Designing a nanobody against cyanobacterial ClpS

How does a binder grip a surface that is already comfortable in water? This site on ClpS, the ATP-dependent Clp protease adapter protein from Cyanobacteriota, sets a helix rich in acids and amides beside strands of mixed polar and nonpolar character. Covering nonpolar groups is generally favorable, but each polar group stripped of its water needs a new partner to repay the cost. All structures and binding outcomes here are computed predictions, and none comes from an experiment.

The target sequence is: MSVETIEKRSTTRKIAPRYRVLLHNDDFNTMEYVVETLLKTVSSLTQPQAVSIMMEAHNSGLALVITCAQEHAEFYCETLNNHGLTSTIEPEE

The starting nanobody (VHH), 123 residues long, is: DVQLVESGGGLVQPGGSLRLSCAASGRTSSLYTMGWFRQAPGKEREFIGAINWGNGRTYYALSEKGRFTISRDNSKNTLYLQMNSLRPEDTAVYYCAAAEIIYLTSATSFDYWGQGTLVTVSS

Computed backbone of the complex, before any changes:
Amino acid sequence: MSVETIEKRSTTRKIAPRYRVLLHNDDFNTMEYVVETLLKTVSSLTQPQAVSIMMEAHNSGLALVITCAQEHAEFYCETLNNHGLTSTIEPEE
Amino acid sequence: DVQLVESGGGLVQPGGSLRLSCAASGRTSSLYTMGWFRQAPGKEREFIGAINWGNGRTYYALSEKGRFTISRDNSKNTLYLQMNSLRPEDTAVYYCAAAEIIYLTSATSFDYWGQGTLVTVSS
């Protein structure tokens, strides 16, 4: 299969908004559960990153998990909430 | 088009309770988040909390712990804010807002807004 290079054409230079996925403080789950859940949900995270995110949420109340496209942000956020963590999203800009 | 109408504001003494309502009408099937904000004089709108309309899950601003409860009545497309143990610093215009994206907290992300209802907490 040949892949033809097609320049994306946009008459306006609109960039689809990206969203920050945020993790909130969790007084109910163990630190290990939070880290495991982050790693399972957001496969691009490394274990050191997941630990850092968990610690920041614990210590500061809120931590950035990842910035991504809207559909992925909604999916990650919903999945984290379904596993008993508290997560929200906000637009990057 | 979506219309949001708040009601239930008024004067209440410190320690009192008040329940705000927000009736949604119009093209409501596309709404995924409904929530409450407030704006005290000279301040920016402050997120209080919201509900995911699809599954009923509520979530609140980090600063809000336990005095306010968000609920809904699915049969009436109505969102509620129950406010207990009210304090003078809760005095503000309270706004209902809605969006087509789940789990939002930023006012700039909500596309539909009510007119606001004034809550005054004073002796």
């Amino acid at each position: 299969m040949s892949v033809e290079t097609i320049e994306k054409r946009s008459t306006t230079r609109k960039i689809a908004p990206r969203y920050r996925v945020l993790l909130h403080n969790d007084d109910f789950n163990t630190m290990e559960y939070v880290v495991e859940t982050l790693l399972k949900t957001v496969s691009s995270l490394t274990q050191p990153q997941a630990v850092s995110i968990m610690m920041e949420a614990h210590n500061s109340g809120l931590a950035l998990v990842i910035t991504c496209a809207q559909e992925h942000a909604e999916f990650y956020c919903e999945t984290l909430n379904n596993h008993g963590l508290t997560s929200t999203i906000e637009p990057e800009e | 088009d979506v219309q949001l109408v708040e009601s239930g504001g008024g004067l209440v003494q410190p320690g009192g309770s008040l329940r705000l309502s927000c009736a949604a009408s119009g093209r409501t099937s596309s709404l995924y988040t409904m929530g409450w904000f407030r704006q005290a004089p000279g301040k920016e709108r402050e997120f209080i909390g919201a509900i995911n309309w699809g599954n009923g899950r509520t979530y609140y601003a980090l600063s809000e712990k336990g005095r306010f409860t968000i609920s809904r009545d699915n049969s009436k497309n109505t969102l509620y804010l129950q406010m207990n143990s009210l304090r003078p610093e809760d005095t503000a215009v309270y706004y209902c807002a809605a969006a087509e994206i789940i789990y939002l907290t930023s006012a700039t992300s909500f596309d539909y807004w009510g007119q606001g209802t004034l809550v005054t907490v004073s002796s």

Residues are numbered sequentially along each chain, without an antibody numbering scheme. The nanobody meets ClpS mainly through its second and third binding loops, CDR2 and CDR3. Every change is made to the nanobody, and each design is built on and compared with the reference, meaning the best design so far.

What happens on changing Arg57 to Asn in CDR2?

Result: The design is predicted to bind worse. Arg57 lies against the target's Asn81 and hydrogen-bonds to that residue's backbone and to its neighbor Asn82. Asparagine can also donate hydrogen bonds but may be too short to reach, although the variant cannot be placed reliably enough to tell.

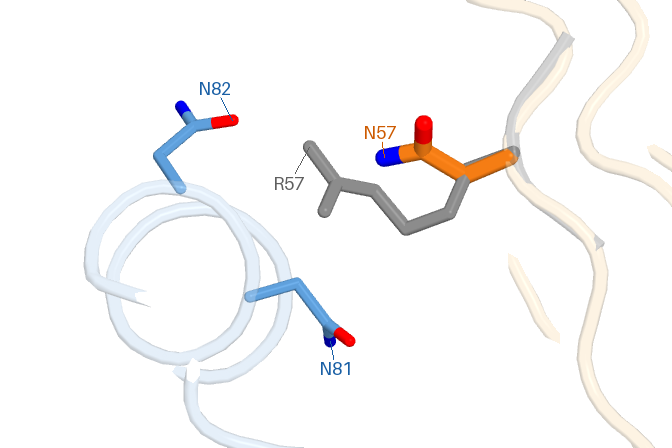
Arg57 to Asn is overlaid on the reference pose near target Asn81 and Asn82, with the old side chain gray, the new one orange and target residues blue. In every panel, a dashed line is a polar contact in that particular model; the text goes by what most predictions agree on, which may be fewer bonds.

What about changing Tyr32 to Arg in CDR1 together with Glu100 to Thr in CDR3?

Result: Computed binding goes up sharply, and this design becomes the reference. Tyr32 has no lasting contact with ClpS, whereas Arg32 forms a salt bridge with Glu74 on the target helix. Position 100 only grazes Glu74 before and after, though threonine may relieve repulsion between the acids. This comparison alone cannot divide the credit.

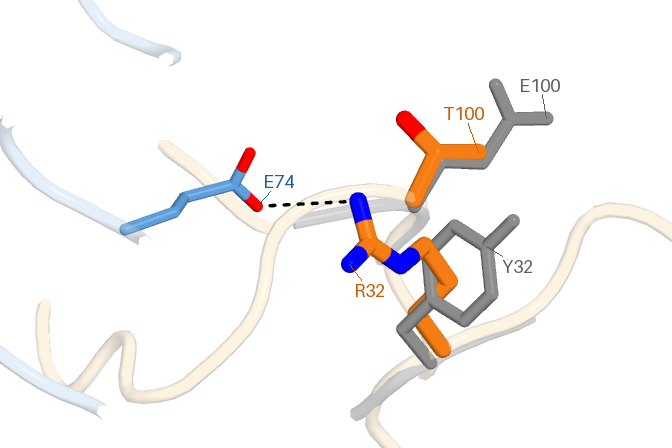
Tyr32 to Arg and Glu100 to Thr are shown with target Glu74.

What follows from reverting Arg32 to Tyr while Thr100 stays?

Result: The reversion is expected to hurt, so Arg32 remains. The salt bridge to target Glu74 disappears, and tyrosine again finds no steady partner. With only this position altered, the comparison shows that arginine contributes in its own right, probably through charge pairing.

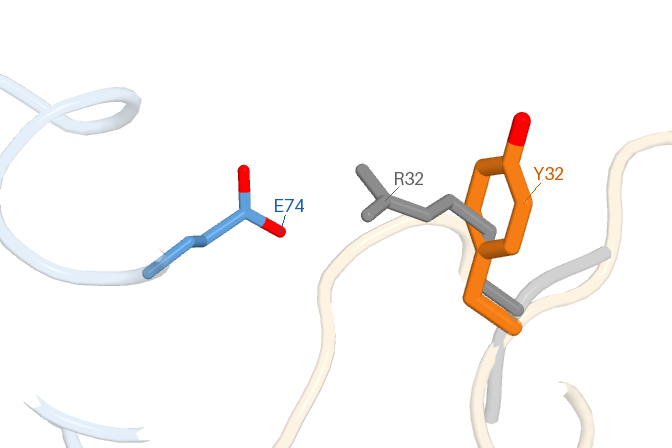
Arg32 to Tyr is shown with target Glu74.

How does changing Ile101 to Tyr in CDR3 play out?

Result: This design underperforms badly in silico. Ile101 nestles against the target's Tyr19, Gln70 and Glu74, where strand and helix meet. The tyrosine variant has no trustworthy bound arrangement, which suggests that a long, flat ring fits this spot poorly.

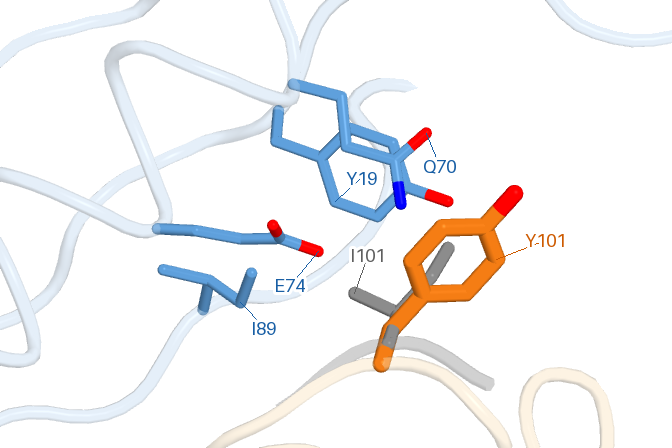
Ile101 to Tyr appears among target Tyr19, Gln70, Glu74 and Ile89.

Back in CDR2, what comes of changing Tyr59 to Asn?

Result: Computed binding goes down steeply. Tyr59 rests on Thr88 in a target strand, and with asparagine the nanobody's placement becomes uncertain. A small amide probably cannot replace the broad packing surface of an aromatic ring.

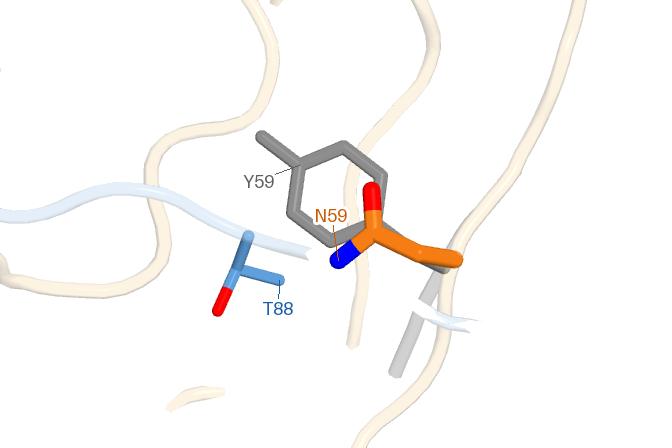
Tyr59 to Asn is drawn beside target Thr88.

What is the effect of changing Tyr103 to Arg in CDR3?

Result: The variant is predicted to bind far worse. Tyr103 packs against the target's Cys77, Glu78 and Asn81 and hydrogen-bonds to Glu78, while its backbone pairs with that of target Ile89. Arginine might seem a natural partner for Glu78, yet it yields no dependable model of the complex. A nearby opposite charge apparently does not make up for losing the ring.

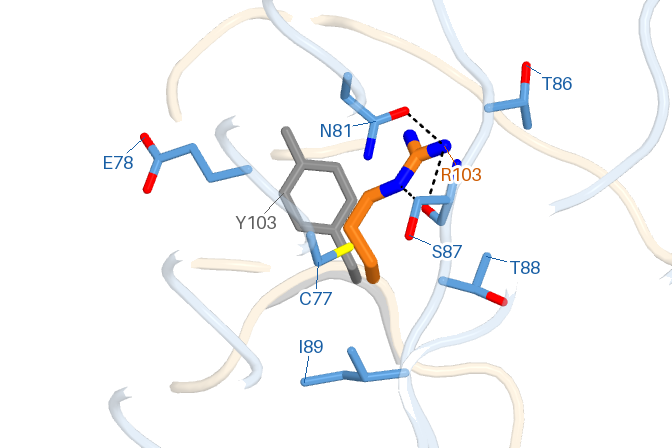
Tyr103 to Arg is shown with target residues including Cys77, Glu78, Asn81 and Ile89.

One position earlier, what does changing Ile102 to His do?

Result: It is expected to hurt a great deal. Ile102 leans on target Glu74 and also hydrogen-bonds to it through the binder backbone. Histidine keeps the backbone bond and trades the packing for a side-chain hydrogen bond, while the binder's Arg32 loses its salt bridge to the same glutamate. The new polar contact may be displacing a more valuable one.

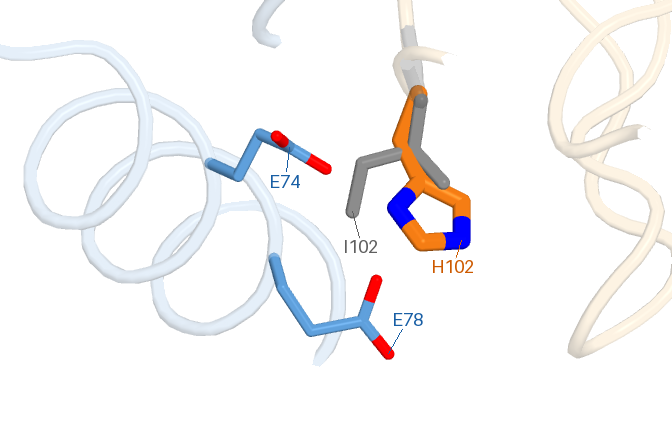
Ile102 to His appears with target Glu74 and Glu78.

How does an exchange of isomers, Ile101 to Leu, fare?

Result: The leucine design underperforms by a wide margin in silico. Isoleucine's fit against target Tyr19, Gln70 and Glu74 gives way to a complex too uncertain to interpret. The side chains share size and hydrophobicity but branch at different carbons, so shape seems to matter here, a reading that also fits the tyrosine result.

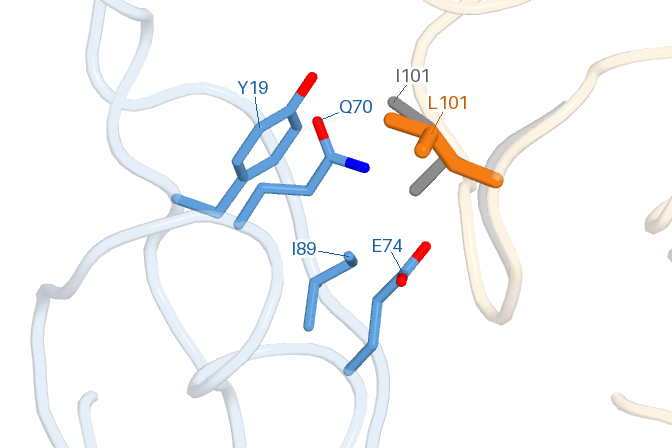
Ile101 to Leu is drawn among target Tyr19, Gln70, Glu74 and Ile89.

Further along CDR3, what about changing Ser106 to Val?

Result: The change is expected to help, and it is carried into the reference. Serine merely brushes target Pro91, whereas valine packs against both Glu90 and Pro91. The binder's Tyr103 also gains contact with target Thr88. Valine's methyl groups plausibly suit the nonpolar proline ring better than a hydroxyl does.

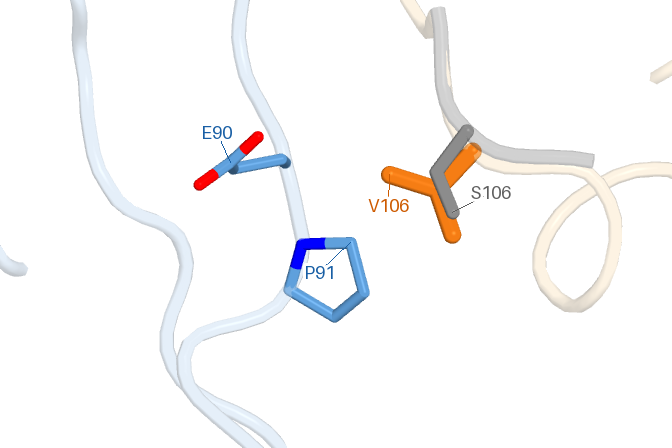
Ser106 to Val is shown beside target Glu90 and Pro91.

What happens in the same loop on changing Leu104 to Ile?

Result: This design outperforms the reference in silico and takes its place. Both side chains sit against target Ile89. Meanwhile, target Glu78 loses its hydrogen bonds to the binder's Asn52 and Tyr103 and its salt bridge to Arg57, all present in the preceding model. These contacts do not explain the gain, though branching nearer the backbone could subtly adjust the loop.

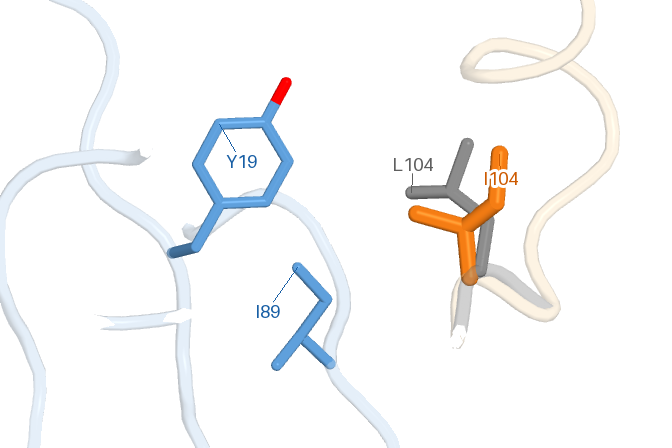
Leu104 to Ile appears with target Tyr19 and Ile89.

What does changing Tyr103 to Met bring?

Result: Computed binding goes down a long way. Methionine preserves the backbone hydrogen bond with target Ile89 and the contact with Cys77, but it touches Thr88 in place of Glu78 and Asn81. Added packing between the binder's Val106 and target Glu90 does not compensate. A flexible chain seems unable to cover the helix as the ring does.

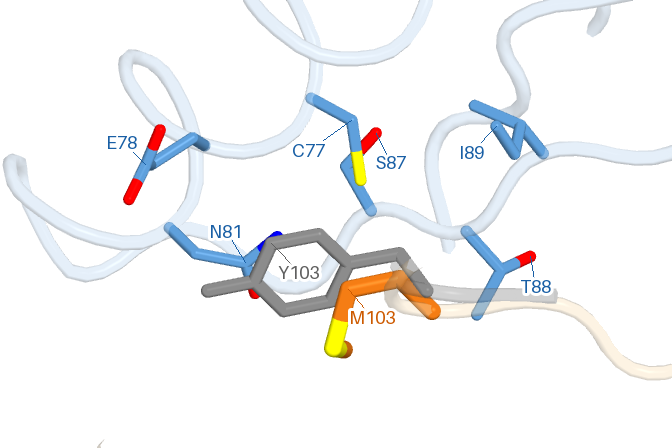
Tyr103 to Met is drawn with target Cys77, Glu78, Asn81, Ser87, Thr88 and Ile89.

And what of changing Tyr103 to Val?

Result: Valine is expected to hurt severely. No reliable placement emerges, so its contacts are unknown. It is probably too short to span the target's Cys77, Glu78 and Asn81, and as with methionine, being hydrophobic appears insufficient.

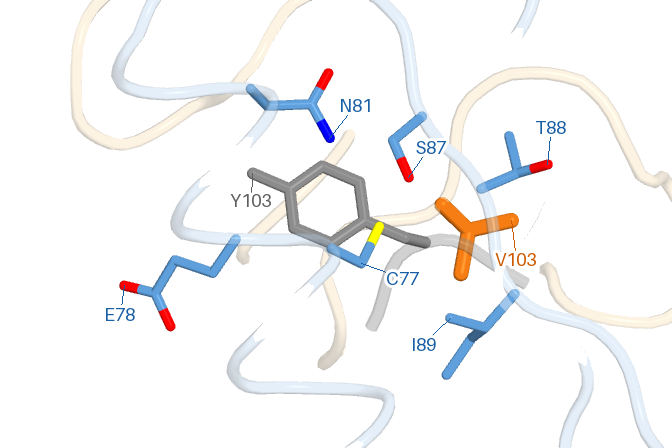
Tyr103 to Val is shown with target Cys77, Glu78, Asn81, Ser87, Thr88 and Ile89.

With Ile104 and Val106 now in the binder, how does changing Tyr103 to Arg turn out?

Result: The design is again predicted to bind far worse. Tyrosine's packing along the helix is given up, and the variant has no convincing position on ClpS. Seeing this in both backgrounds strengthens the inference that the ring itself matters.

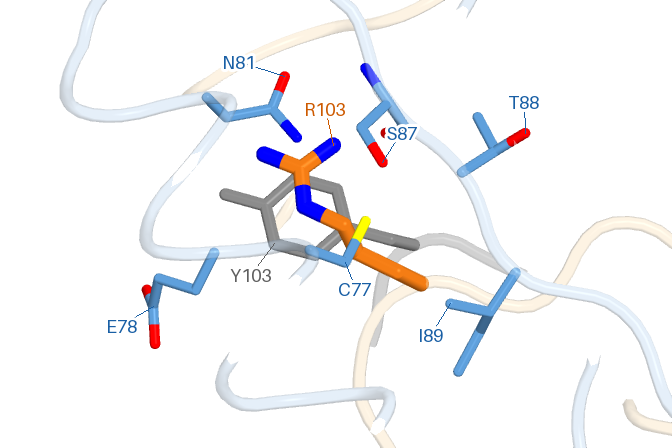
Tyr103 to Arg is overlaid on the reference pose near target residues including Cys77, Glu78, Asn81 and Ile89.

What follows from pairing Ile101 to Ser with Ile102 to Pro?

Result: The pair underperforms heavily in silico. Ser101 hydrogen-bonds to target Gln70 but gives up isoleucine's packing against Gln70 and Glu74. Pro102 still touches target Glu74 but leaves Glu78, and proline, which has no backbone NH, loses the hydrogen bond to Glu74. The binder's Arg32 also loses its salt bridge, while Tyr103 regains a hydrogen bond to target Glu78. Either change, or both, could be responsible.

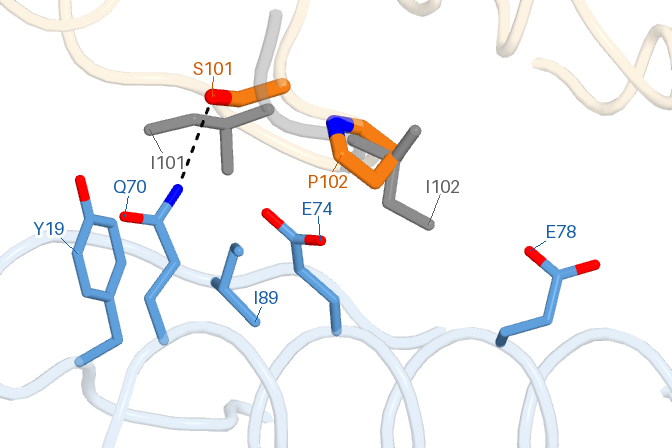
Ile101 to Ser and Ile102 to Pro appear with target Tyr19, Gln70, Glu74, Glu78 and Ile89.

What about adding positive charge near the acidic helix with Ile101 to Lys and Tyr103 to Arg?

Result: Computed binding goes down drastically. The changes remove side chains that pack along the target helix from Gln70 to Asn81, and the resulting complex cannot be modelled with confidence. Arg103 is already strongly disfavored alone, so lysine's own effect remains unknown.

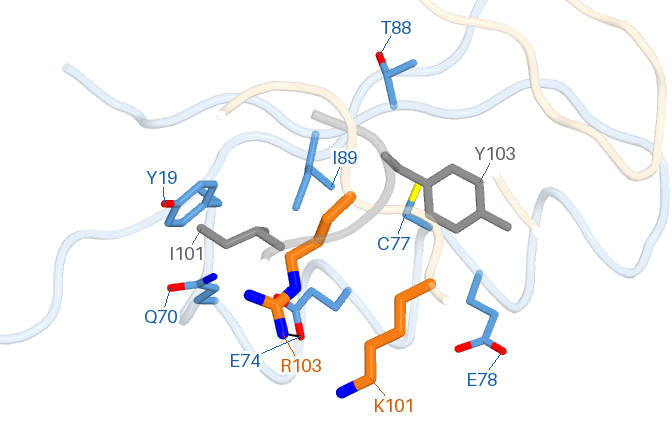
Ile101 to Lys and Tyr103 to Arg are drawn with target residues including Tyr19, Gln70, Glu74, Cys77 and Glu78.

In CDR2, how does changing Arg57 to Phe compare?

Result: Computed binding is essentially unchanged, and the reference keeps Arg57. Phenylalanine still lies against target Asn81 but drops the hydrogen bond to Asn82. Packing also lapses between the binder's Ile102 and target Glu78, and between the binder's Tyr103 and target Asn81. Since asparagine is disfavored at position 57 and phenylalanine is tolerated, reach may count for more than charge here.

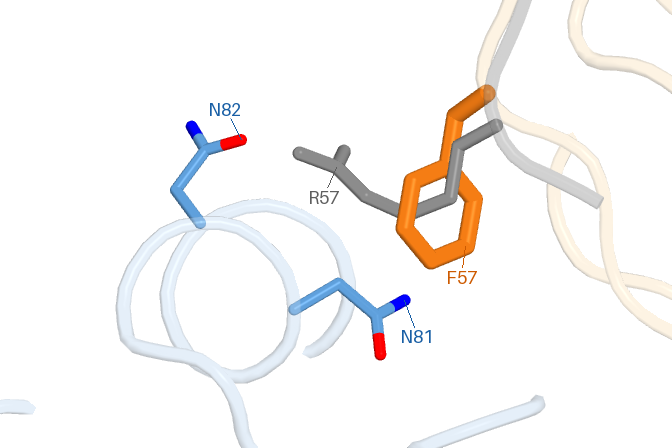
Arg57 to Phe is shown beside target Asn81 and Asn82.

The best design overall combines Tyr32 to Arg, Glu100 to Thr, Leu104 to Ile and Ser106 to Val. It is predicted to bind far better than the start, and its interface is modelled with confidence.

Its sequence is: DVQLVESGGGLVQPGGSLRLSCAASGRTSSLRTMGWFRQAPGKEREFIGAINWGNGRTYYALSEKGRFTISRDNSKNTLYLQMNSLRPEDTAVYYCAAATIIYITVATSFDYWGQGTLVTVSS

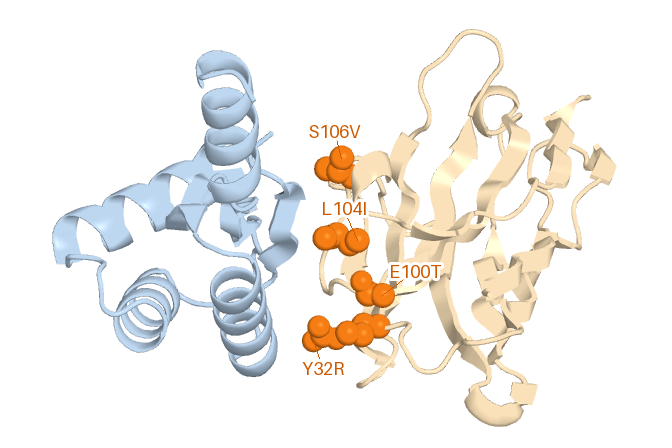
The whole final complex shows ClpS in pale blue and the nanobody in pale orange, with side chains that differ from the start as orange spheres.

What, then, does this target want from a binder? The predictions favor a closely fitted, largely nonpolar CDR3 laid across helix and strand. The binder's Ile101 packs against target Gln70 and Glu74, and Ile102 covers Glu74 and Glu78 while offering Glu74 a backbone hydrogen bond. Tyr103 sets its ring on the helix and pairs its backbone with target Ile89. Along the strand, branched hydrophobic side chains are preferred, with Ile104 on target Ile89 and Val106 on target Pro91.

Around this core, the predictions favor arginine at binder position 32 to pair with target Glu74, accompanied in the best design by a neutral Thr100. They also favor the ring of Tyr59 on target Thr88 and a large side chain at position 57 that reaches target Asn81. The binder's Asn55, Leu62 and Thr105 make contact too, but their importance is untested.

The predictions argue against reshaping Ile101, even to leucine, against giving up the rings at positions 59 and 103, and against changes that cost Arg32 its salt bridge. Although the helix is acidic, they favor positive charge where it adds a contact and leaves the existing packing intact.